# Side-chain chemistry at a nanobody interface with an RNA-binding protein

## The two chains and the site

The target is an RNA-binding protein from *Endozoicomonas montiporae*, and the binder is a nanobody. Residues are numbered sequentially along each chain as shown.

Target sequence: MSLSTDRKKHFRSLGHKLKPVVMVAGKGMTEGVVEEALRALTDHELIKVKFAVGDRDVKKAMIDELVKQTECELVQTIGNIALVYKENKDAKPNLSNVKSF

Starting nanobody sequence: QVQLQESGGGLVQAGDSLRLSCTTSGSTSSIRAMGWFRQAPGEEREFGASILIDRYTKYADSVKGRFTISRDNAKNTVYLQMNSLKAEDTAVYYCAATNLWVLIELEEFDYWGQGTQVTVSS

Predicted structure:
């Protein structure tokens, strides 16, 4: 289910204070990076991923593959950081960045 | 180790087409990007075309619309279809590969073939 405009605005607000928890370097969307991203999305639902690349076209390809392989939704791009969301109804409130009180 | 072998070069007339092939062997499962670079006599090697993870392609402006890069994963082979060839396309064409996510940067390609000559007469 895709995010509404209002939910995206809310998630961007929540994302301001988040730090990247997944780093993607020149080897790109490796199996290990994908697994790390899936674990982080499962726990936190809303995360930042940092792409350590200079080429804009390569960065776009990495973001496209992140979305495709994890089935997350892109909320926002800020420079080399993507804010992405994947709902996990079973995520614990103290771990989820969107369920935290 | 990865080995690259180009084929398909030759002498053609302006306006003709030619298809280059590059077959990879060795430890090929880690390759993420492949490309074609070319070098005319007395000039520096320059980017021609590339393909990243069999999905994302990039072309130099001088060949865009005339050249098409594609990959056959079953044969570990990358192709460069060159249409509407011009005299200025005359060069040695090198196949290159890397395990990095790269589209253009020559210095980031680690494996290189020996090259195949393409000569386009007017």
């Amino acid at each position: 289910m895709s995010l509404s405009t209002d939910r995206k605005k809310h998630f961007r607000s929540l994302g301001h204070k988040l730090k990247p928890v997944v780093m993607v370097a020149g080897k790109g969307m490796t199996e290990g990076v994908v697994e790390e991203a899936l674990r982080a999305l499962t726990d936190h639902e809303l995360i930042k991923v940092k792409f350590a690349v200079g080429d804009r076209d390569v960065k776009k390809a990495m973001i496209d593959e992140l979305v495709k392989q994890t089935e997350c939704e892109l909320v926002q791009t800020i420079g080399n950081i993507a804010l992405v969301y994947k709902e996990n109804k079973d995520a614990k409130p103290n771990l989820s960045n969107v369920k935290s009180f | 180790q990865v080995q690259l072998q180009e084929s398909g070069g030759g002498l053609v007339q302006a306006g003709d087409s030619l298809r280059l092939s590059c077959t990879t062997s060795g430890s090929t499962s880690s390759i993420r990007a492949m490309g074609w670079f070319r070098q005319a006599p007395g000039e520096e090697r320059e980017f021609g075309a590339s393909i990243l993870i069999d999905r994302y392609t990039k072309y130099a402006d001088s060949v865009k619309g005339r050249f098409t890069i594609s990959r056959d994963n079953a044969k570990n082979t990358v192709y460069l279809q060159m249409n509407s060839l011009k005299a200025e396309d005359t060069a040695v064409y090198y196949c290159a590969a890397t395990n990095l996510w790269v589209l253009i940067e020559l210095e980031e390609f680690d494996y290189w073939g020996q090259g195949t000559q393409v000569t386009v007469s007017s």

Every structure and every outcome below is a computed prediction, not a measurement.

The target site joins a loop, Gly26 to Met29, to a helical face carrying Asp57, Val58, Ala61, Met62, Glu65 and Lys68. It therefore offers a greasy strip bordered by acidic and basic side chains. In the starting model, the nanobody covers it with two loops. From CDR2, Ile53 packs against target Glu65, Arg55 and Tyr56 also engage Glu65, and Lys58 forms a salt bridge with Asp57. From CDR3, Leu100 and Trp101 cover the target loop, while Leu103 rests on Asp57 and Val58. This design is the first template; each round changes the current template, which is replaced only when a variant ranks above it.

## Leu100 and Trp101 over the target loop

Round 1 combines L100D and W101F in CDR3. In the template, Leu100 packs against target Gly26 and Lys27. Trp101 spans the loop and helix from Lys27 to Glu65, pairs backbone to backbone with Gly26, and uses its side chain to hydrogen-bond the Lys27 backbone. The double variant underperforms by a wide margin in silico, and the template stays. The model finds no reliable placement for either new residue. Phenylalanine cannot make tryptophan's side-chain hydrogen bond, which may contribute, but the pair does not show which substitution matters more.

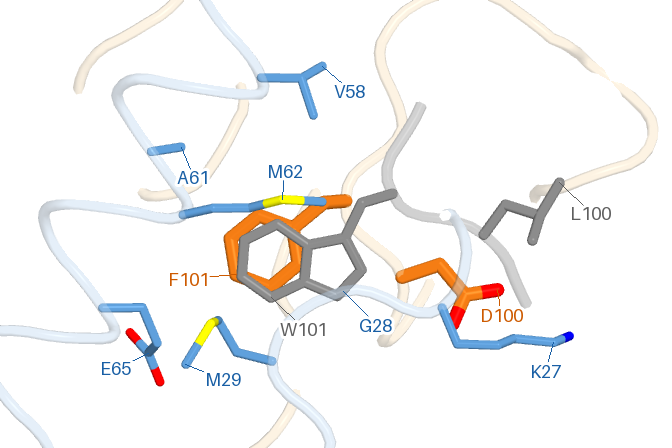
L100D and W101F near target Lys27, Met29, Ala61, Met62 and Glu65, with old side chains in gray, new ones in orange and target residues in blue. Only one of the repeated predictions is pictured each time, with dashes for its possible hydrogen bonds; only those that persist from model to model count as bonds in the text.

Round 2 tests L100H alone, at the same contact with Gly26 and Lys27. Computed binding goes down sharply, so the template is kept. His100 has no dependable modelled position. A likely reason is polarity: histidine is less greasy than leucine and can carry a positive charge, a poor match for nearby Lys27.

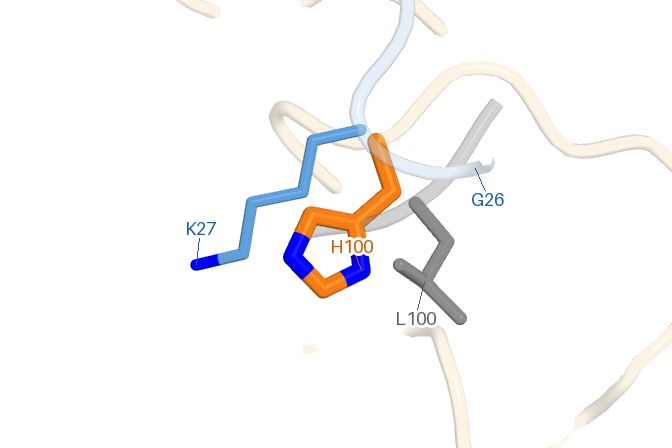
L100H beside target Gly26 and Lys27.

## CDR2 and the neighboring CDR3 positions

Round 3 pairs Y56W in CDR2 with V102Y in CDR3. Tyr56 packs on target Ala61 and Glu65 and hydrogen-bonds to Glu65; Val102 only grazes Val58. The calculation strongly disfavors the pair, and the template is unchanged. Neither new side chain is placed with confidence. Both are bulkier than the residues they replace, so crowding is possible, though the two effects cannot be separated.

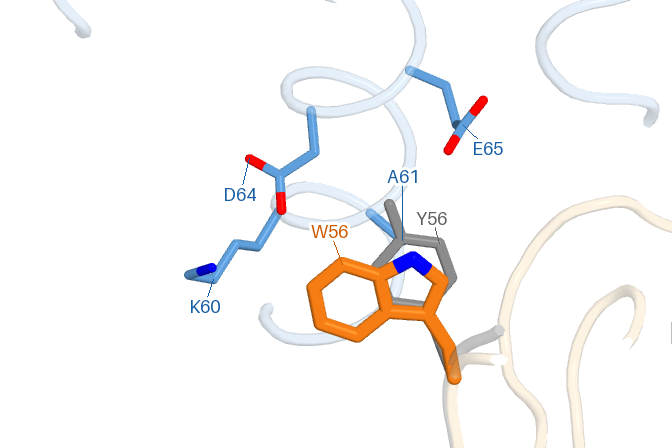
Y56W laid onto the earlier design's pose, near target Ala61, Asp64 and Glu65.

Round 4 makes I104T, late in CDR3, where isoleucine has no steady contact with the target. The variant outperforms the template in silico and replaces it. Thr104 just reaches target Asp55, while Leu100 loses its packing on Gly26. A polar threonine may suit the edge beside an acidic residue better than a greasy isoleucine, but such a light contact explains little.

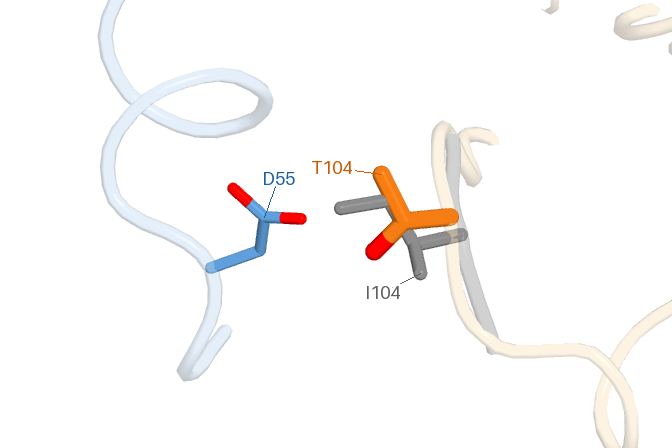
I104T beside target Asp55.

Round 5 joins R55Y in CDR2 to L103F in CDR3. Arg55 forms a salt bridge with target Glu65, although its charge also sits close to that of Lys68. Leu103 packs on Asp57 and Val58. By the model, this variant is far less likely to bind, and the I104T template remains. No trustworthy pose emerges for either residue. Tyrosine cannot replace arginine's charge pairing with Glu65, a plausible cost, but this round alone cannot assign the blame.

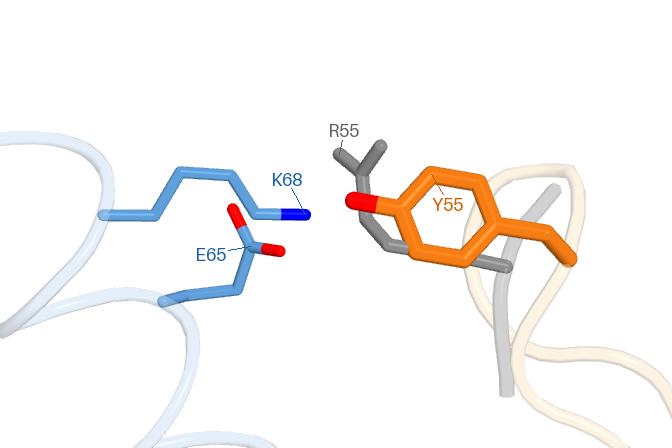
R55Y laid onto the earlier design's pose, near target Glu65 and Lys68.

Round 6 swaps two neighbors in CDR2, L52I and I53L. Leu52 lightly brushes target Ala61, and Ile53 packs on Glu65. The pair is predicted to be beneficial and becomes the new template. Ile52 loses its slight contact, while Leu53 still packs on Glu65. Elsewhere, the Tyr56 side chain gains a hydrogen bond to the Glu65 backbone, and Leu100 again packs on Gly26. These gains may help, but the credit belongs to the pair rather than to either substitution.

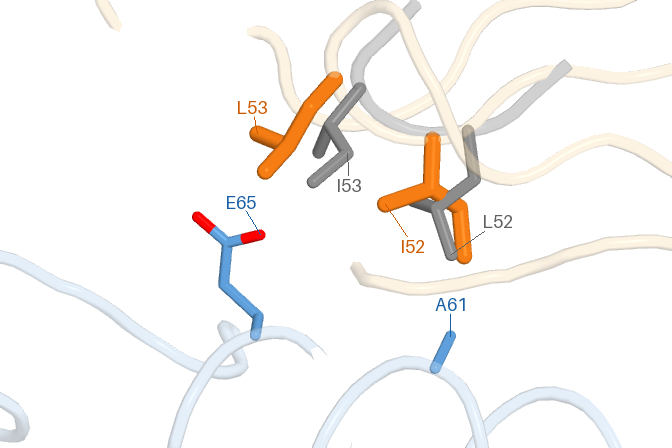
L52I and I53L near target Ala61 and Glu65.

## Position 103 and its surroundings

Round 7 makes L103N. In the template, Leu103 covers target Asp57 and Val58. The calculation disfavors the change heavily, and the template holds. Asn103 cannot be placed confidently. Asparagine is polar and offers less greasy surface to Val58, which probably accounts for part of the loss.

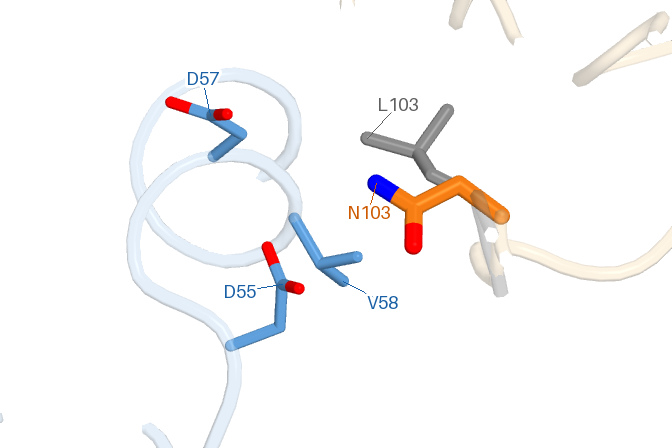
L103N near target Asp55, Asp57 and Val58.

Round 8 pairs L100Y with V102I. Leu100 packs on target Gly26 and Lys27, and Val102 barely meets Val58. The pair is predicted to be essentially neutral, so the template is not replaced. Tyr100 packs on the same two residues, while Ile102 has no lasting contact. Tyrosine's large aromatic ring may stand in for leucine's greasy surface here, as far as a paired test can show.

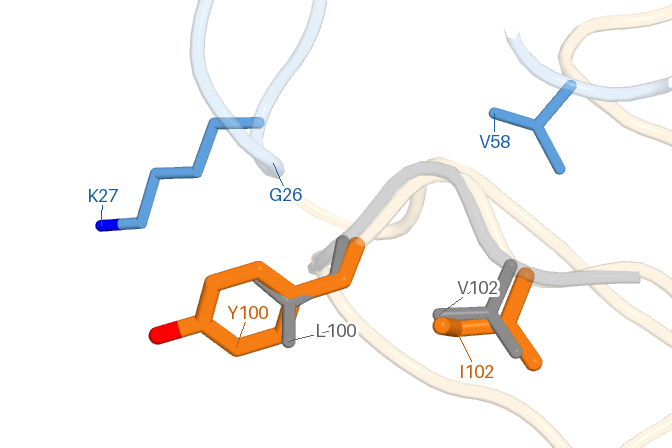
L100Y and V102I near target Gly26, Lys27 and Val58.

Round 9 makes L103F, with Leu103 again starting from its contact with target Asp57 and Val58. Computed binding goes up, and the variant becomes the template. Phe103 packs on the same two residues, and Arg55 now also packs along Lys68. The larger aromatic side chain probably covers the greasy Val58 more fully.

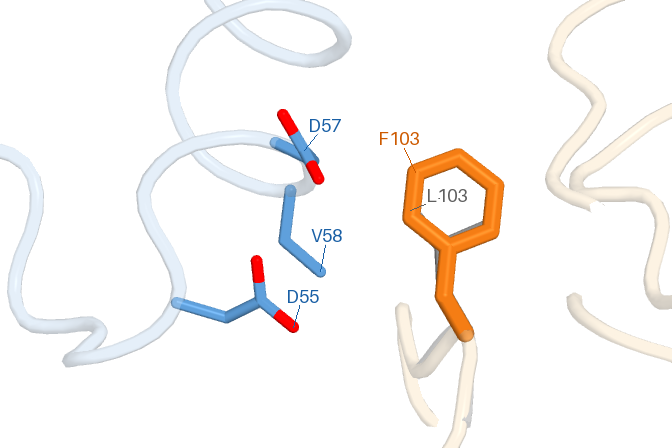
L103F near target Asp55, Asp57 and Val58.

## CDR1 and the CDR3 tryptophan

Round 10 combines R32D in CDR1 with E108K late in CDR3. Arg32 lightly touches target Lys27; Glu108 has no steady target contact. The model rates this variant more likely to bind, and it is carried forward. Asp32 still makes only a light contact with Lys27, and Lys108 makes none that lasts. Replacing like charges with opposite ones beside Lys27 is a reasonable explanation, but the test does not separate it from any effect of E108K.

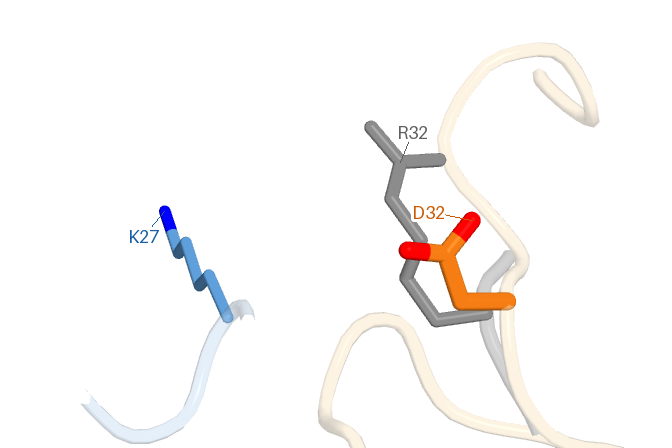
R32D beside target Lys27.

Round 11 makes W101F and F103L together. Trp101 retains its broad packing and both hydrogen bonds to the target loop, and Phe103 covers target Asp57 and Val58. The pair underperforms badly in silico, leaving the template in place. Neither replacement settles into a confident position. Both substitutions shrink an aromatic or greasy surface, and this round cannot divide the loss between them.

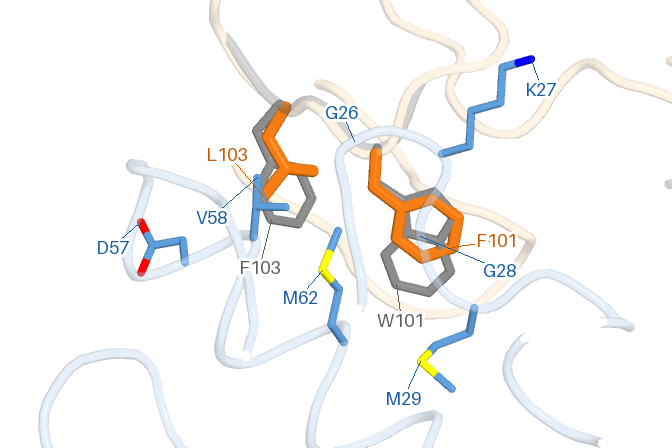
W101F and F103L laid onto the earlier design's pose, near target Lys27, Met29, Asp57, Val58 and Met62.

Round 12 isolates W101F, with the same tryptophan contacts at stake. It is predicted to be strongly deleterious, and the template does not change. Phe101 has no reliable pose. Since phenylalanine is also aromatic, the likely deficits are its smaller size and the missing side-chain hydrogen bond to the Lys27 backbone.

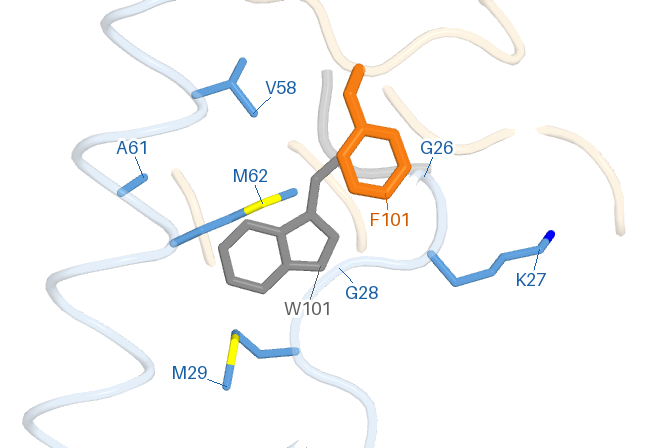
W101F near target Gly26, Lys27, Met29, Ala61 and Met62.

## Tyr56, Phe103 and the edge near Lys27

Round 13 tests Y56W alone. Tyr56 packs on target Ala61, Asp64 and Glu65, and its side chain hydrogen-bonds to both the backbone and the side chain of Glu65. Computed binding goes down, clearly but less drastically than for W101F, and the template stays. Trp56 keeps the packing and one hydrogen bond but loses the bond to the Glu65 backbone. Phe103 gains contact with Ala61, while Leu100 loses Lys27. The lost hydrogen bond is a plausible cause.

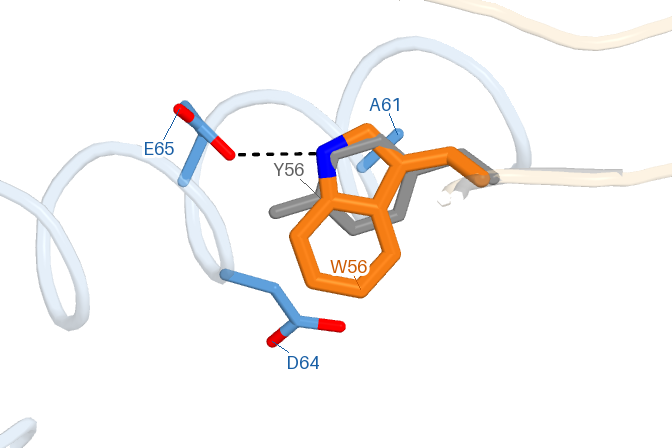
Y56W near target Ala61, Asp64 and Glu65.

Round 14 makes F103V, where Phe103 packs on target Asp57 and Val58. The calculation disfavors it by a large margin, so the template persists. Val103 still touches both residues, so the contact list alone does not explain the size of the drop. Valine's smaller side chain probably covers less of the surface.

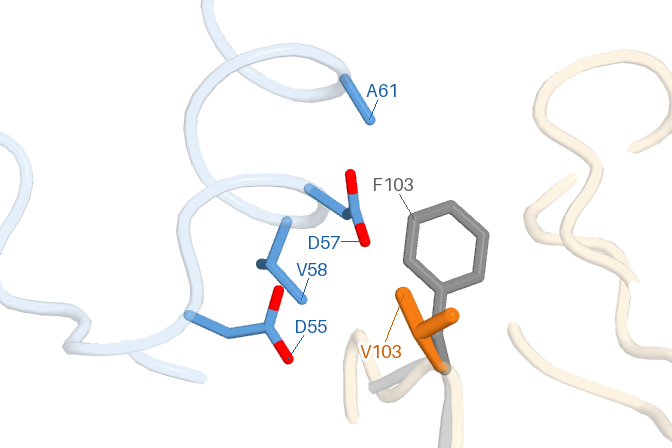
F103V near target Asp55, Asp57, Val58 and Ala61.

Round 15 pairs Y56R with V102T. Tyr56 has the packing and paired hydrogen bonds described above, and Val102 grazes target Val58. The variant is much less likely to bind, by the model, and is not adopted. Arg56 gains a salt bridge with Glu65 and hydrogen-bonds to the Ala61 backbone, but it no longer packs on Asp64. Thr102 changes little, and Trp101 loses its hydrogen bond to the Lys27 backbone. The new charge pairing evidently does not offset the loss of the aromatic ring and other changes, though the pair leaves the cause uncertain.

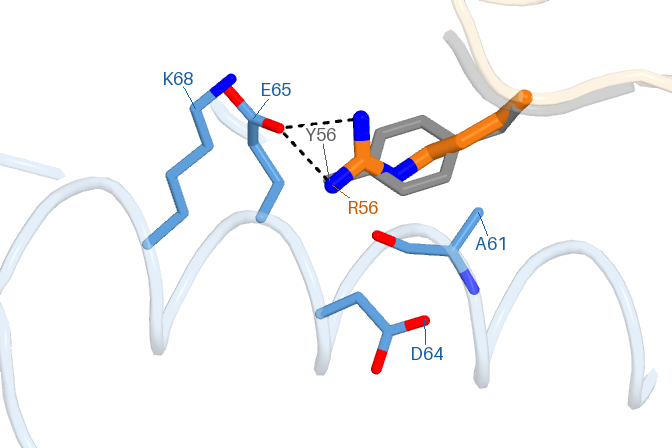
Y56R near target Ala61, Asp64, Glu65 and Lys68.

Round 16 makes N99E in CDR3, where Asn99 lightly touches target Lys27. The result is predicted to be neutral, and the template is retained. Glu99 forms a salt bridge with Lys27, as opposite charges allow. The contacts do not show why this brings no computed gain.

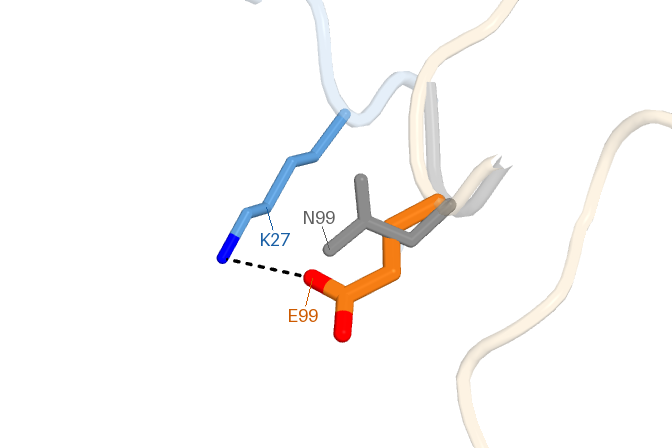
N99E beside target Lys27.

## The resulting complex

The overall best is the template from round 10, carrying L52I, I53L, L103F, I104T, R32D and E108K. It is predicted to perform far better than the starting design, with a confidently modelled interface.

Final nanobody sequence: QVQLQESGGGLVQAGDSLRLSCTTSGSTSSIDAMGWFRQAPGEEREFGASIILDRYTKYADSVKGRFTISRDNAKNTVYLQMNSLKAEDTAVYYCAATNLWVFTELEKFDYWGQGTQVTVSS

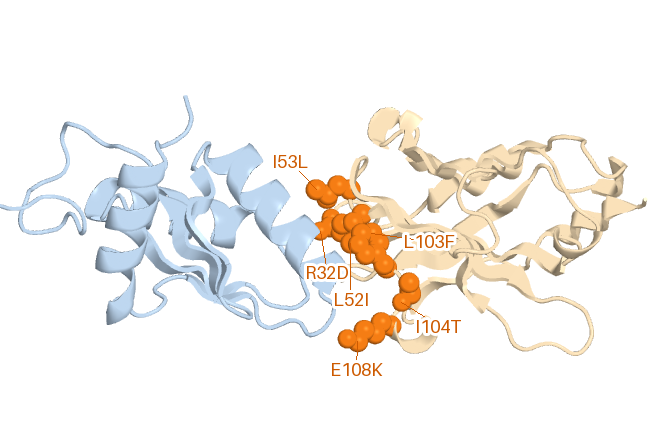
The whole final complex, with the target in pale blue, the binder in pale orange and the side chains that differ from the start as orange spheres.

## What this target wants from a binder

The predictions favor a large aromatic anchor in CDR3. Trp101 bridges the target loop and helix, and even phenylalanine is a poor substitute. Position 103 needs a bulky greasy side chain over Asp57 and Val58: phenylalanine ranks above leucine, while asparagine and valine fare badly. Position 100 favors leucine over histidine. Tyrosine appears tolerable there, though it was tested only alongside V102I, and the result for aspartate is clouded by W101F.

In CDR2, Tyr56 combines packing with hydrogen bonds around Glu65. Tryptophan alone is worse, and arginine fails in a paired test. Arg55 appears worth keeping for its charge pairing with Glu65. R55Y fails only alongside L103F, a change that helps by itself in a later template, so suspicion falls on the tyrosine without settling the matter. Lys58 pairs with Asp57 but is never varied. Leucine at 53 keeps the packing on Glu65, though its benefit is inseparable from L52I.

At the edges, threonine at 104 is favored. An acidic residue at 32 may suit Lys27, but its evidence is tied to E108K, and the added salt bridge from position 99 brings no predicted gain. The main things to avoid are shrinking the CDR3 anchors, placing polar groups where they cover greasy surface, and assuming that a new salt bridge will repay the loss of a well-packed aromatic side chain.